Client: How does a minibinder hold a site that mixes exposed aromatic rings, which need nonpolar cover, with backbone groups that need hydrogen bonds? My target is Ig domain containing protein 7 from Psoroptidia.

Target sequence: MIPVAEIVGGPNVFVRLGEPINLTCLITSSPEPPSFVFWYHNHRMINYDYQNSDQGQIHLQKSLDRSDTIFSRLMITKAKLDHSGNYTCSPSNAESTHTYVHVLQGQ

Starting binder: MRHIEVPLYDDGERIATLRAFIDDDDGRHEIRRAVVNILLDPDTQIQLPFDEERLDEIFREADGDRSSDDDDELIAVLISALSPIIRRFFQ

Computed backbone of the complex, before any changes:
């Protein structure tokens, strides 16, 4: 079994300005969970910012439904225009996958 | 690039795991990346990733250097600098 990563709702995700961005990377066929999952925005690793924790939290969670499935969730509280772009999920045990996030301004 | 994995404990209980990603060049060791996994419960972890830029800030604040000829020294400085950040999740 080879683990596979896929971002839910890809290849394009649309979010309104000021709304939350929640990206879920589903890692399936992974009886041994990944030790870590890195996220990248426009090819730059998303870091923990201890001075501004609103810039994105990354969680790693086991699936309640399937024992061989893990998710990584990237959560940004309030979308800004510069949050648009490529997001890549890179698990330690699977090939990376990506989506594009489009932050939409106004009505 | 190799990594060193260090379990972290508080009062005998494992609370986190630090992974430091190290490049070796001419007898010098440089931490290029790190991740701390905070163990909230059996099914959920919070990941605190740190790239080179963030690590530079952390080591600068600790009056240390991200490069050394001794891995144990690098890891010790990093653990000391990250401890207050990690502890915020358990208060």
């Amino acid at each position: 079994m080879i683990p596979v990563a896929e971002i839910v709702g890809g290849p394009n995700v649309f979010v309104r300005l000021g709304e939350p961005i929640n990206l879920t990377c589903l890692i399936t066929s992974s009886p041994e969970p990944p030790s870590f999952v890195f996220w990248y925005h426009n090819h730059r690793m998303i870091n923990y910012d201890y001075q501004n924790s609103d810039q994105g939290q990354i969680h790693l969670q086991k699936s309640l439904d399937r024992s061989d499935t893990i998710f990584s969730r990237l959560m940004i509280t309030k979308a800004k225009l510069d949050h648009s772009g490529n997001y890549t999920c890179s698990p330690s045990n699977a090939e990376s996958t990506h989506t594009y996030v489009h932050v939409l301004q106004g009505q | 690039m190799r990594h060193i994995e260090v379990p972290l404990y508080d009062d005998g209980e494992r609370i986190a795991t630090l992974r430091a990603f190290i490049d070796d060049d001419d007898g010098r060791h440089e931490i290029r990346r790190a991740v701390v996994n905070i163990l909230l419960d059996p099914d959920t972890q919070i990941q605190l990733p740190f790239d080179e830029e963030r690590l530079d800030e952390i080591f600068r604040e600790a009056d240390g250097d991200r490069s050394s000829d001794d891995d144990d020294e690098l890891i010790a400085v990093l653990i000391s600098a990250l401890s207050p950040i990690i502890r915020r999740f358990f208060q």

Consultant: The starting design pairs its fourth strand with the backbone of target Ile58 and Leu60, and sets side chains against target Phe36, Phe38 and Tyr48. All structures and outcomes here are computed predictions, not measurements.

Client: In the first round, do p.Gln47Trp and p.Leu48Trp do anything to binding?

Consultant: Yes, they greatly weaken predicted binding. On the binder's fourth strand, Gln47 hydrogen-bonds to the backbone of target Val37, and Leu48 rests against target Tyr48. The variant has no reliable pose, so crowding by the tryptophans is only a guess.

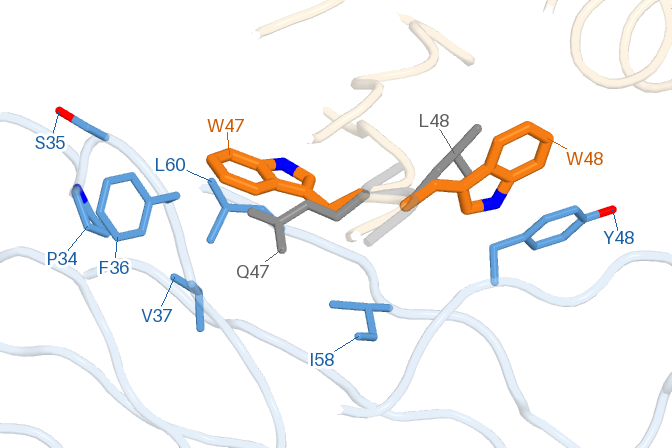
Edits p.Gln47Trp and p.Leu48Trp near target Phe36, Val37 and Tyr48, with old side chains gray, new ones orange and target residues blue. These views use one predicted model apiece and draw its polar contacts as dashes; a bond that most other predictions lack is treated as absent in the text.

Client: Would p.Gln47Thr with p.Arg88Asn tighten or loosen the grip?

Consultant: Loosen it sharply, in the prediction, leaving the binder's placement uncertain. Shorter side chains may miss the backbone bonds that Gln47 makes to target Val37 and that Arg88, on the second helix, makes to target Tyr50.

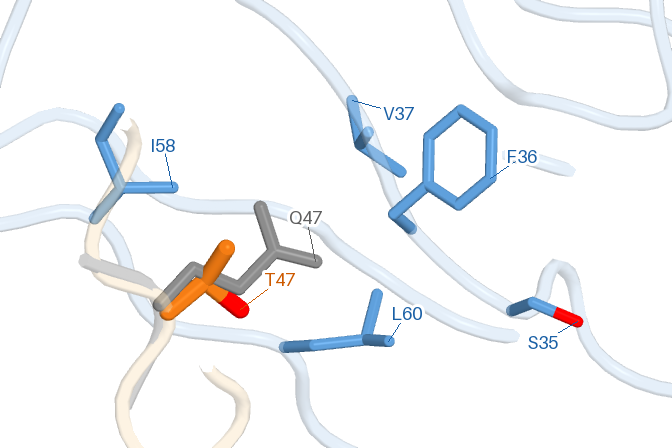
Edit p.Gln47Thr, laid onto the earlier pose, near target Phe36, Val37 and Ile58.

Client: Is the variant with p.Phe21Tyr and p.Phe89His a stronger binder than the working design?

Consultant: No, it is predicted to be weaker. On the second strand, Tyr21 keeps phenylalanine's contact with target Phe36 but loses target Phe38. On the second helix, His89 only grazes target Tyr48, where Phe89 packs. More polar rings may cover these aromatics less well.

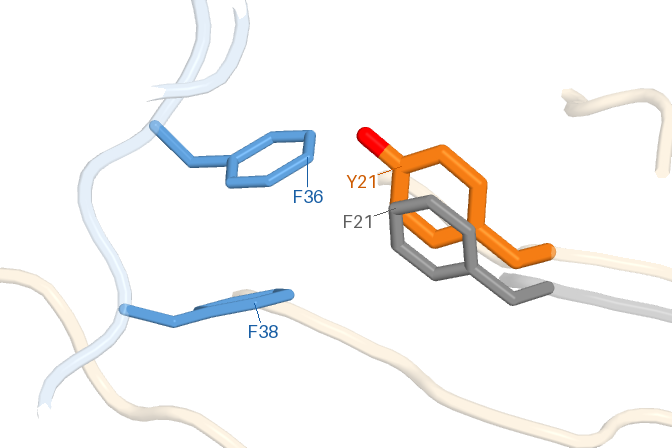
Edit p.Phe21Tyr beside target Phe36 and Phe38.

Client: Do p.Ile46Tyr and p.Leu48Phe affect binding at all?

Consultant: Yes, they weaken it in the model. Both fourth-strand positions keep their partners, target His59 and Tyr48 respectively, and Tyr46 adds target Gln57. However, binder Val35 leaves target Phe36, and binder Asn37 loses its bond to target Ser35. The added bulk may displace the neighboring strand.

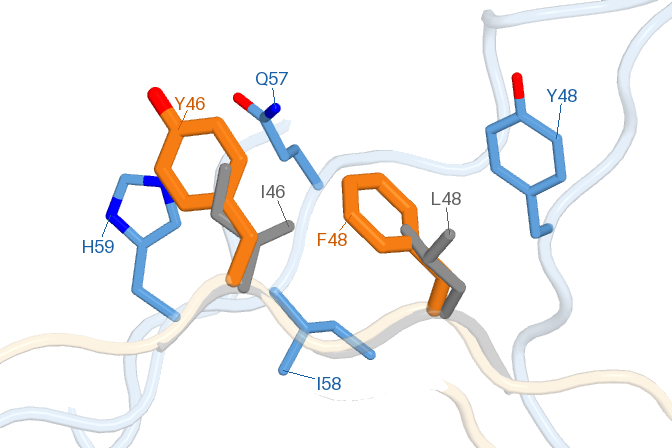
Edits p.Ile46Tyr and p.Leu48Phe near target Tyr48, Gln57 and His59.

Client: Would p.Val35Leu with p.Arg54Tyr make the hold tighter or looser?

Consultant: Much looser, by prediction, with no dependable pose to explain why. In the working design, third-strand Val35 meets target Phe36 and Phe38, while first-helix Arg54 lies against target Asn47. Either replacement could spoil the fit.

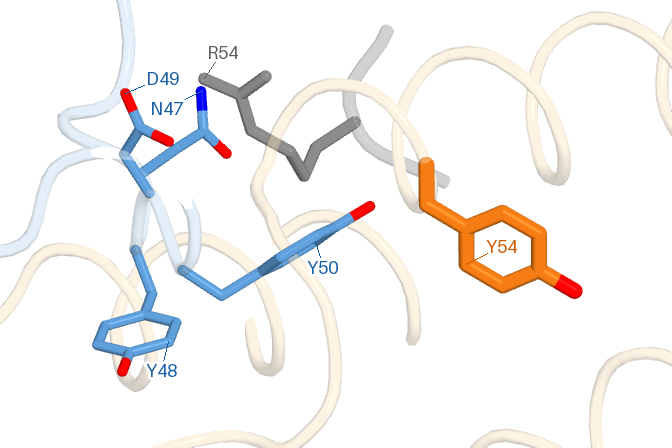
Edit p.Arg54Tyr, overlaid on the earlier pose, near target Asn47, Tyr48 and Asp49.

Client: Do p.Leu48Ala and p.Pro49Ala give a stronger binder?

Consultant: Yes, it is predicted to be stronger, and becomes the working design. Binder Ala48 still touches target Tyr48. Ala49 keeps proline's contact with target Phe38 and backbone bond to target Tyr48, but trades packing against target Asn47, Tyr48 and Ile58 for Met45. Alanine has the backbone NH that proline lacks, and small side chains may let the strand settle better, though neither edit is tested alone.

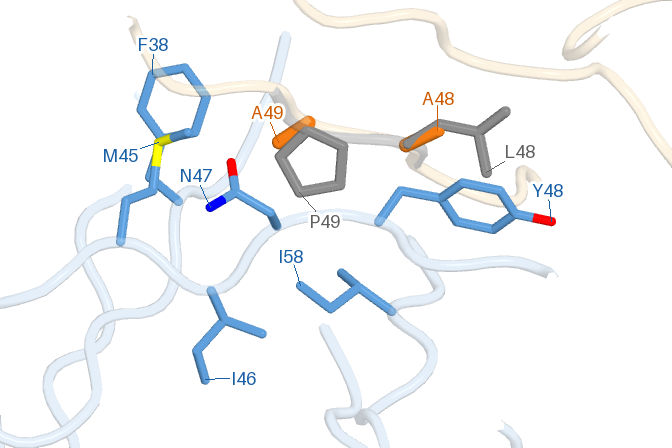
Edits p.Pro49Ala and p.Leu48Ala near target Phe38, Met45 and Tyr48.

Client: Does adding p.Ala49Val and p.Arg54Pro change binding?

Consultant: Yes, predicted binding falls steeply, and no trustworthy pose emerges. Branched valine may not fit where Ala49 meets target Phe38 and Met45. Binder Arg54 now only brushes target Asn47 and Tyr48, but proline could disrupt its helix.

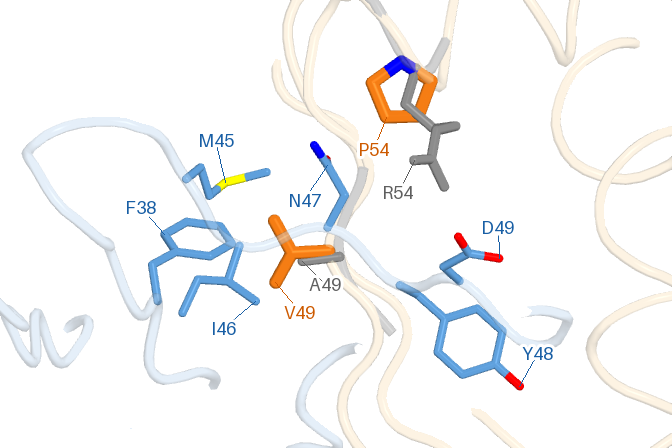
Edits p.Ala49Val and p.Arg54Pro, laid onto the earlier pose, near target Phe38, Met45 and Asn47.

Client: Would p.Arg33Trp with p.Glu53Trp tighten or loosen the grip?

Consultant: Loosen it, the model says. On the third strand, Trp33 retains arginine's packing against target Phe38 and Met45 but not its hydrogen bond to target Tyr40. Binder position 53, on the first helix, has no steady contact either way, so the missing bond is a plausible cause.

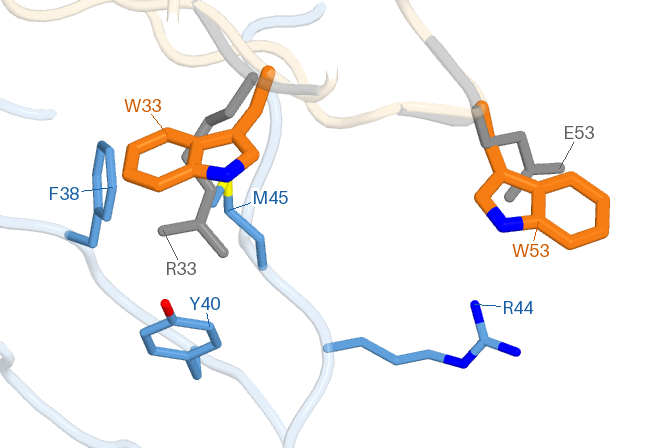
Edits p.Arg33Trp and p.Glu53Trp with target Phe38, Tyr40, Arg44 and Met45.

Client: Is the variant with p.Arg33Tyr and p.Asp51Glu stronger than the working design?

Consultant: No, far weaker as computed. Position 33 again loses its bond to target Tyr40. In a binder loop, the longer Glu51 keeps a backbone bond to target Asn47 but gives up aspartate's side-chain bond and packing there, touching target Met45 instead. Binder Ala49 also loses its packing, so several losses may add up.

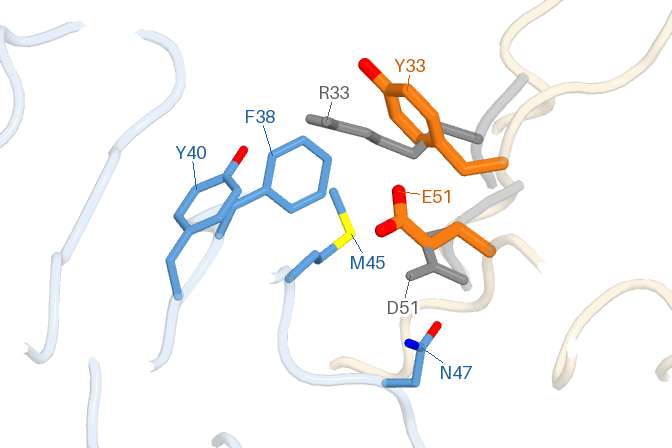
Edits p.Asp51Glu and p.Arg33Tyr near target Tyr40, Met45 and Asn47.

Client: Do p.Phe21Asn and p.Asp43Lys make any difference?

Consultant: Yes, expected binding is much weaker, and the pose is unresolved. Small, polar asparagine probably cannot cover target Phe36 and Phe38 as Phe21 does. Binder loop residue Asp43 pairs backbones with target Lys62, where another positive charge might be repelled.

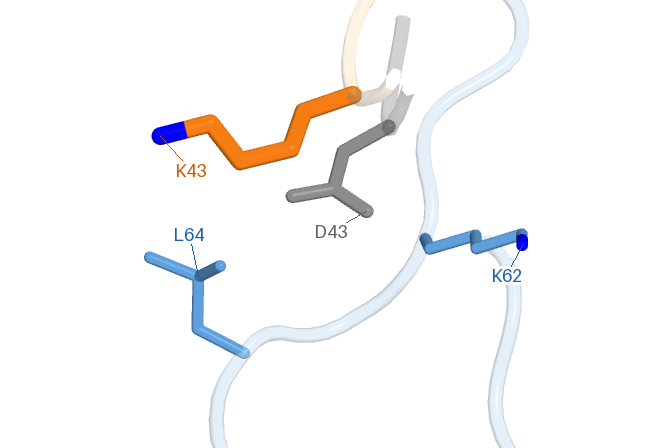
Edit p.Asp43Lys, overlaid on the earlier pose, near target Lys62 and Leu64.

Client: Would p.Arg33Phe with p.Gln47Met firm up or relax the hold?

Consultant: Relax it, according to the prediction. Met47 packs against target Phe36, Val37, Ile58 and Leu60, but loses glutamine's bond to the Val37 backbone. Phe33 lacks the bond to target Tyr40, and binder Phe21 slips off target Phe38. Extra nonpolar contact apparently fails to repay those losses.

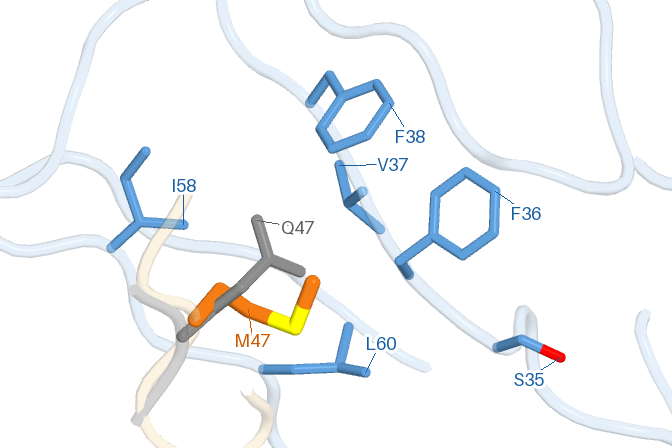
Edit p.Gln47Met among target Phe36, Val37, Ile58 and Leu60.

Client: Do p.Val35Ala and p.Ala49Asp make a stronger binder?

Consultant: No, a far weaker one in the model. Shortening binder Val35 nearly removes its contact with target Phe38. Asp49 keeps alanine's contacts, but puts a charge against nonpolar target Phe38 and Met45, where shedding water is probably costly.

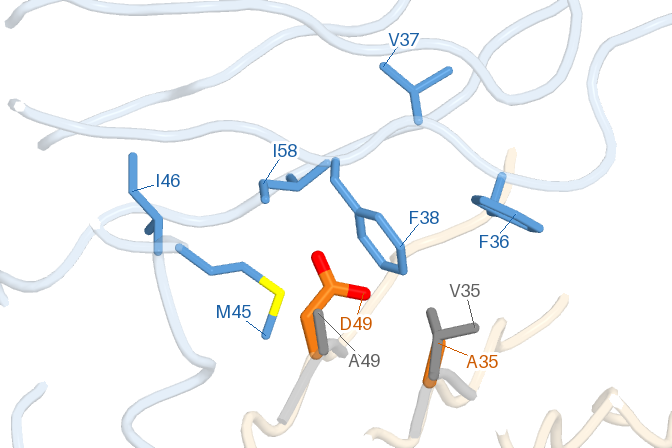
Edits p.Ala49Asp and p.Val35Ala near target Phe36, Phe38 and Met45.

Client: Do p.Arg19Asn and p.Ile46Leu do anything to binding?

Consultant: Yes, they strengthen predicted binding, and both join the working design. Leu46 keeps target His59 and also reaches target Tyr48, perhaps because leucine branches farther from the backbone. On the second strand, Asn19 stays against target Phe36 while giving up arginine's contacts with target Ser35. Binder Thr44 and Gln47 gain packing too. Either edit could be responsible.

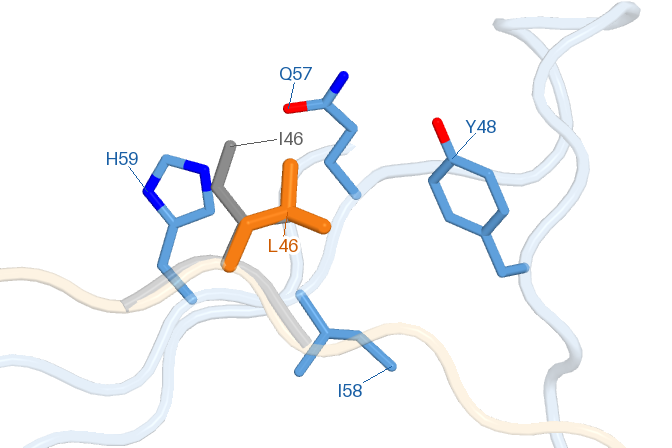
Edit p.Ile46Leu near target Tyr48, Gln57 and His59.

Client: Would p.Asn37Asp with p.Leu46Ile tighten or loosen the grip?

Consultant: Loosen it greatly, as modelled. Restoring isoleucine removes the contact with target Tyr48, which supports a role for leucine's shape. Third-strand position 37 scarcely meets the target before or after, though its new charge may contribute.

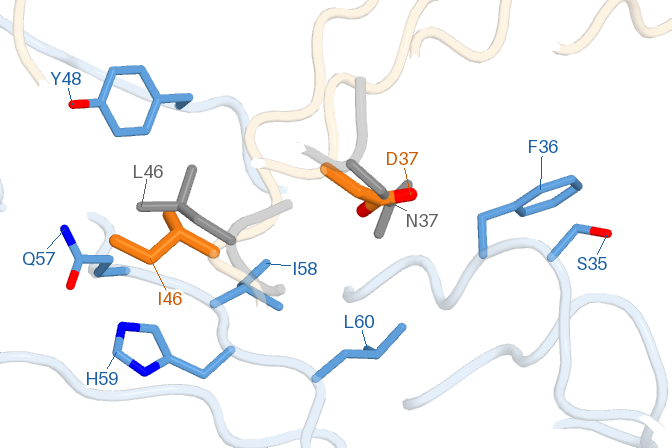
Edits p.Leu46Ile and p.Asn37Asp near target Ser35, Tyr48 and His59.

Client: Is the variant with p.Ile58Leu and p.Ile79Lys a stronger binder?

Consultant: Yes, stronger by prediction, and both edits carry forward. These binder positions, on the first and second helices respectively, make no steady target contact before or after, and binder Phe89 loses its packing against target Tyr48. The contacts do not explain this gain.

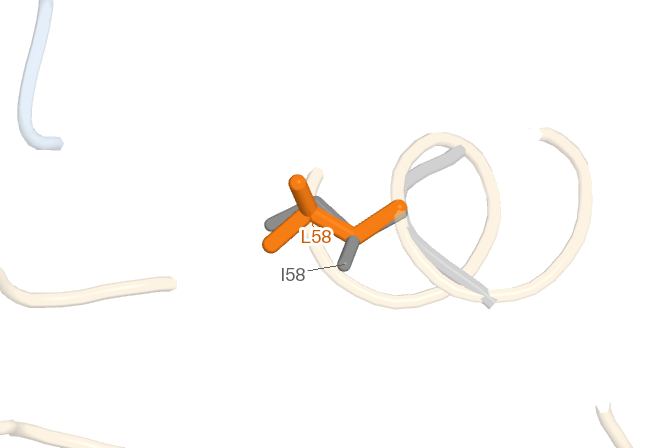
Edit p.Ile58Leu in the binder, with no target residue close enough to draw.

Client: Do p.Glu5Tyr and p.Asn19Ile alter binding at all?

Consultant: Not really: the prediction is about the same, so the working design stays. First-strand Tyr5 packs against and hydrogen-bonds to target Ser35, which glutamate only skims, while Ile19 largely loses target Phe36. These and other gains and losses may cancel.

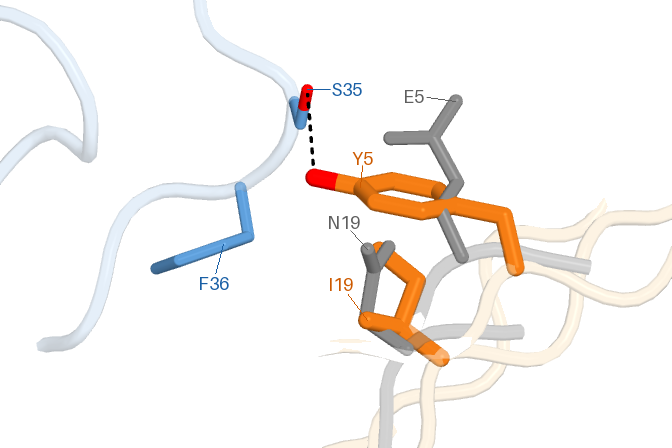
Edits p.Glu5Tyr and p.Asn19Ile beside target Ser35 and Phe36.

Client: Would p.Asn37Leu with p.Ala48Phe make the grip tighter or looser?

Consultant: Far looser, in the prediction. Leu37 turns glancing contacts into packing against target Phe36 and Leu60, and Phe48 still meets target Tyr48. Despite new bonds elsewhere to that tyrosine, binder Arg33 loses its bond to target Tyr40, and binder Val35 and Gln45 lose packing. Bulk at binder position 48 may again shift the sheet.

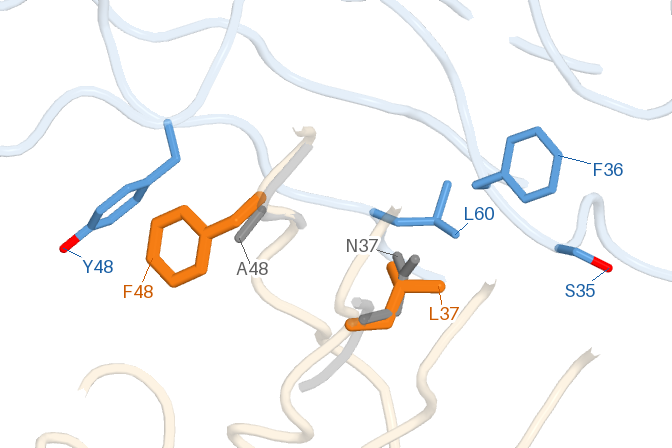
Edits p.Asn37Leu and p.Ala48Phe near target Phe36, Tyr48 and Leu60.

Client: Which design comes out best overall?

Consultant: The one carrying p.Arg19Asn, p.Ile46Leu, p.Leu48Ala, p.Pro49Ala, p.Ile58Leu and p.Ile79Lys. Its predicted binding is far better than the start's, and its interface is modelled with confidence.

Final sequence: MRHIEVPLYDDGERIATLNAFIDDDDGRHEIRRAVVNILLDPDTQLQAAFDEERLDELFREADGDRSSDDDDELIAVLKSALSPIIRRFFQ

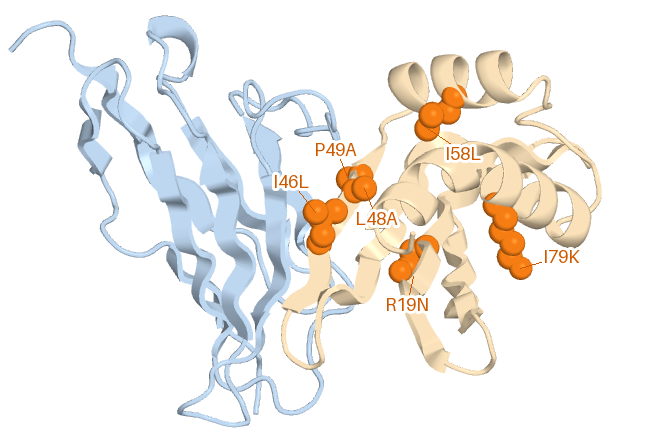
The whole final complex, with the target pale blue, the binder pale orange and side chains that differ from the start as orange spheres.

Client: So what does this target want from a binder?

Consultant: The predictions favor backbone pairing from binder positions 43, 45, 47 and 49 to target Lys62, Leu60, Ile58 and Tyr48 respectively. Along that stretch they favor leucine at 46, reaching target Tyr48 and His59, and small alanines at 48 and 49. Binder Phe21 and Val35 supply nonpolar cover for target Phe36 and Phe38. Around that packing, the favored side chains are polar: binder Arg33 bonds to target Tyr40, binder Gln47 to the backbone of target Val37, and binder Asp51 to target Asn47.

On the binder, the predictions argue against aromatics at 33 or 48, branching or charge at 49, more polar residues at 21, resizing Val35, and replacing Gln47 or Asn37. Since the edits come in pairs, each preference is an inference. Taken together, they favor a closely paired strand with its surrounding hydrogen bonds intact over added bulk.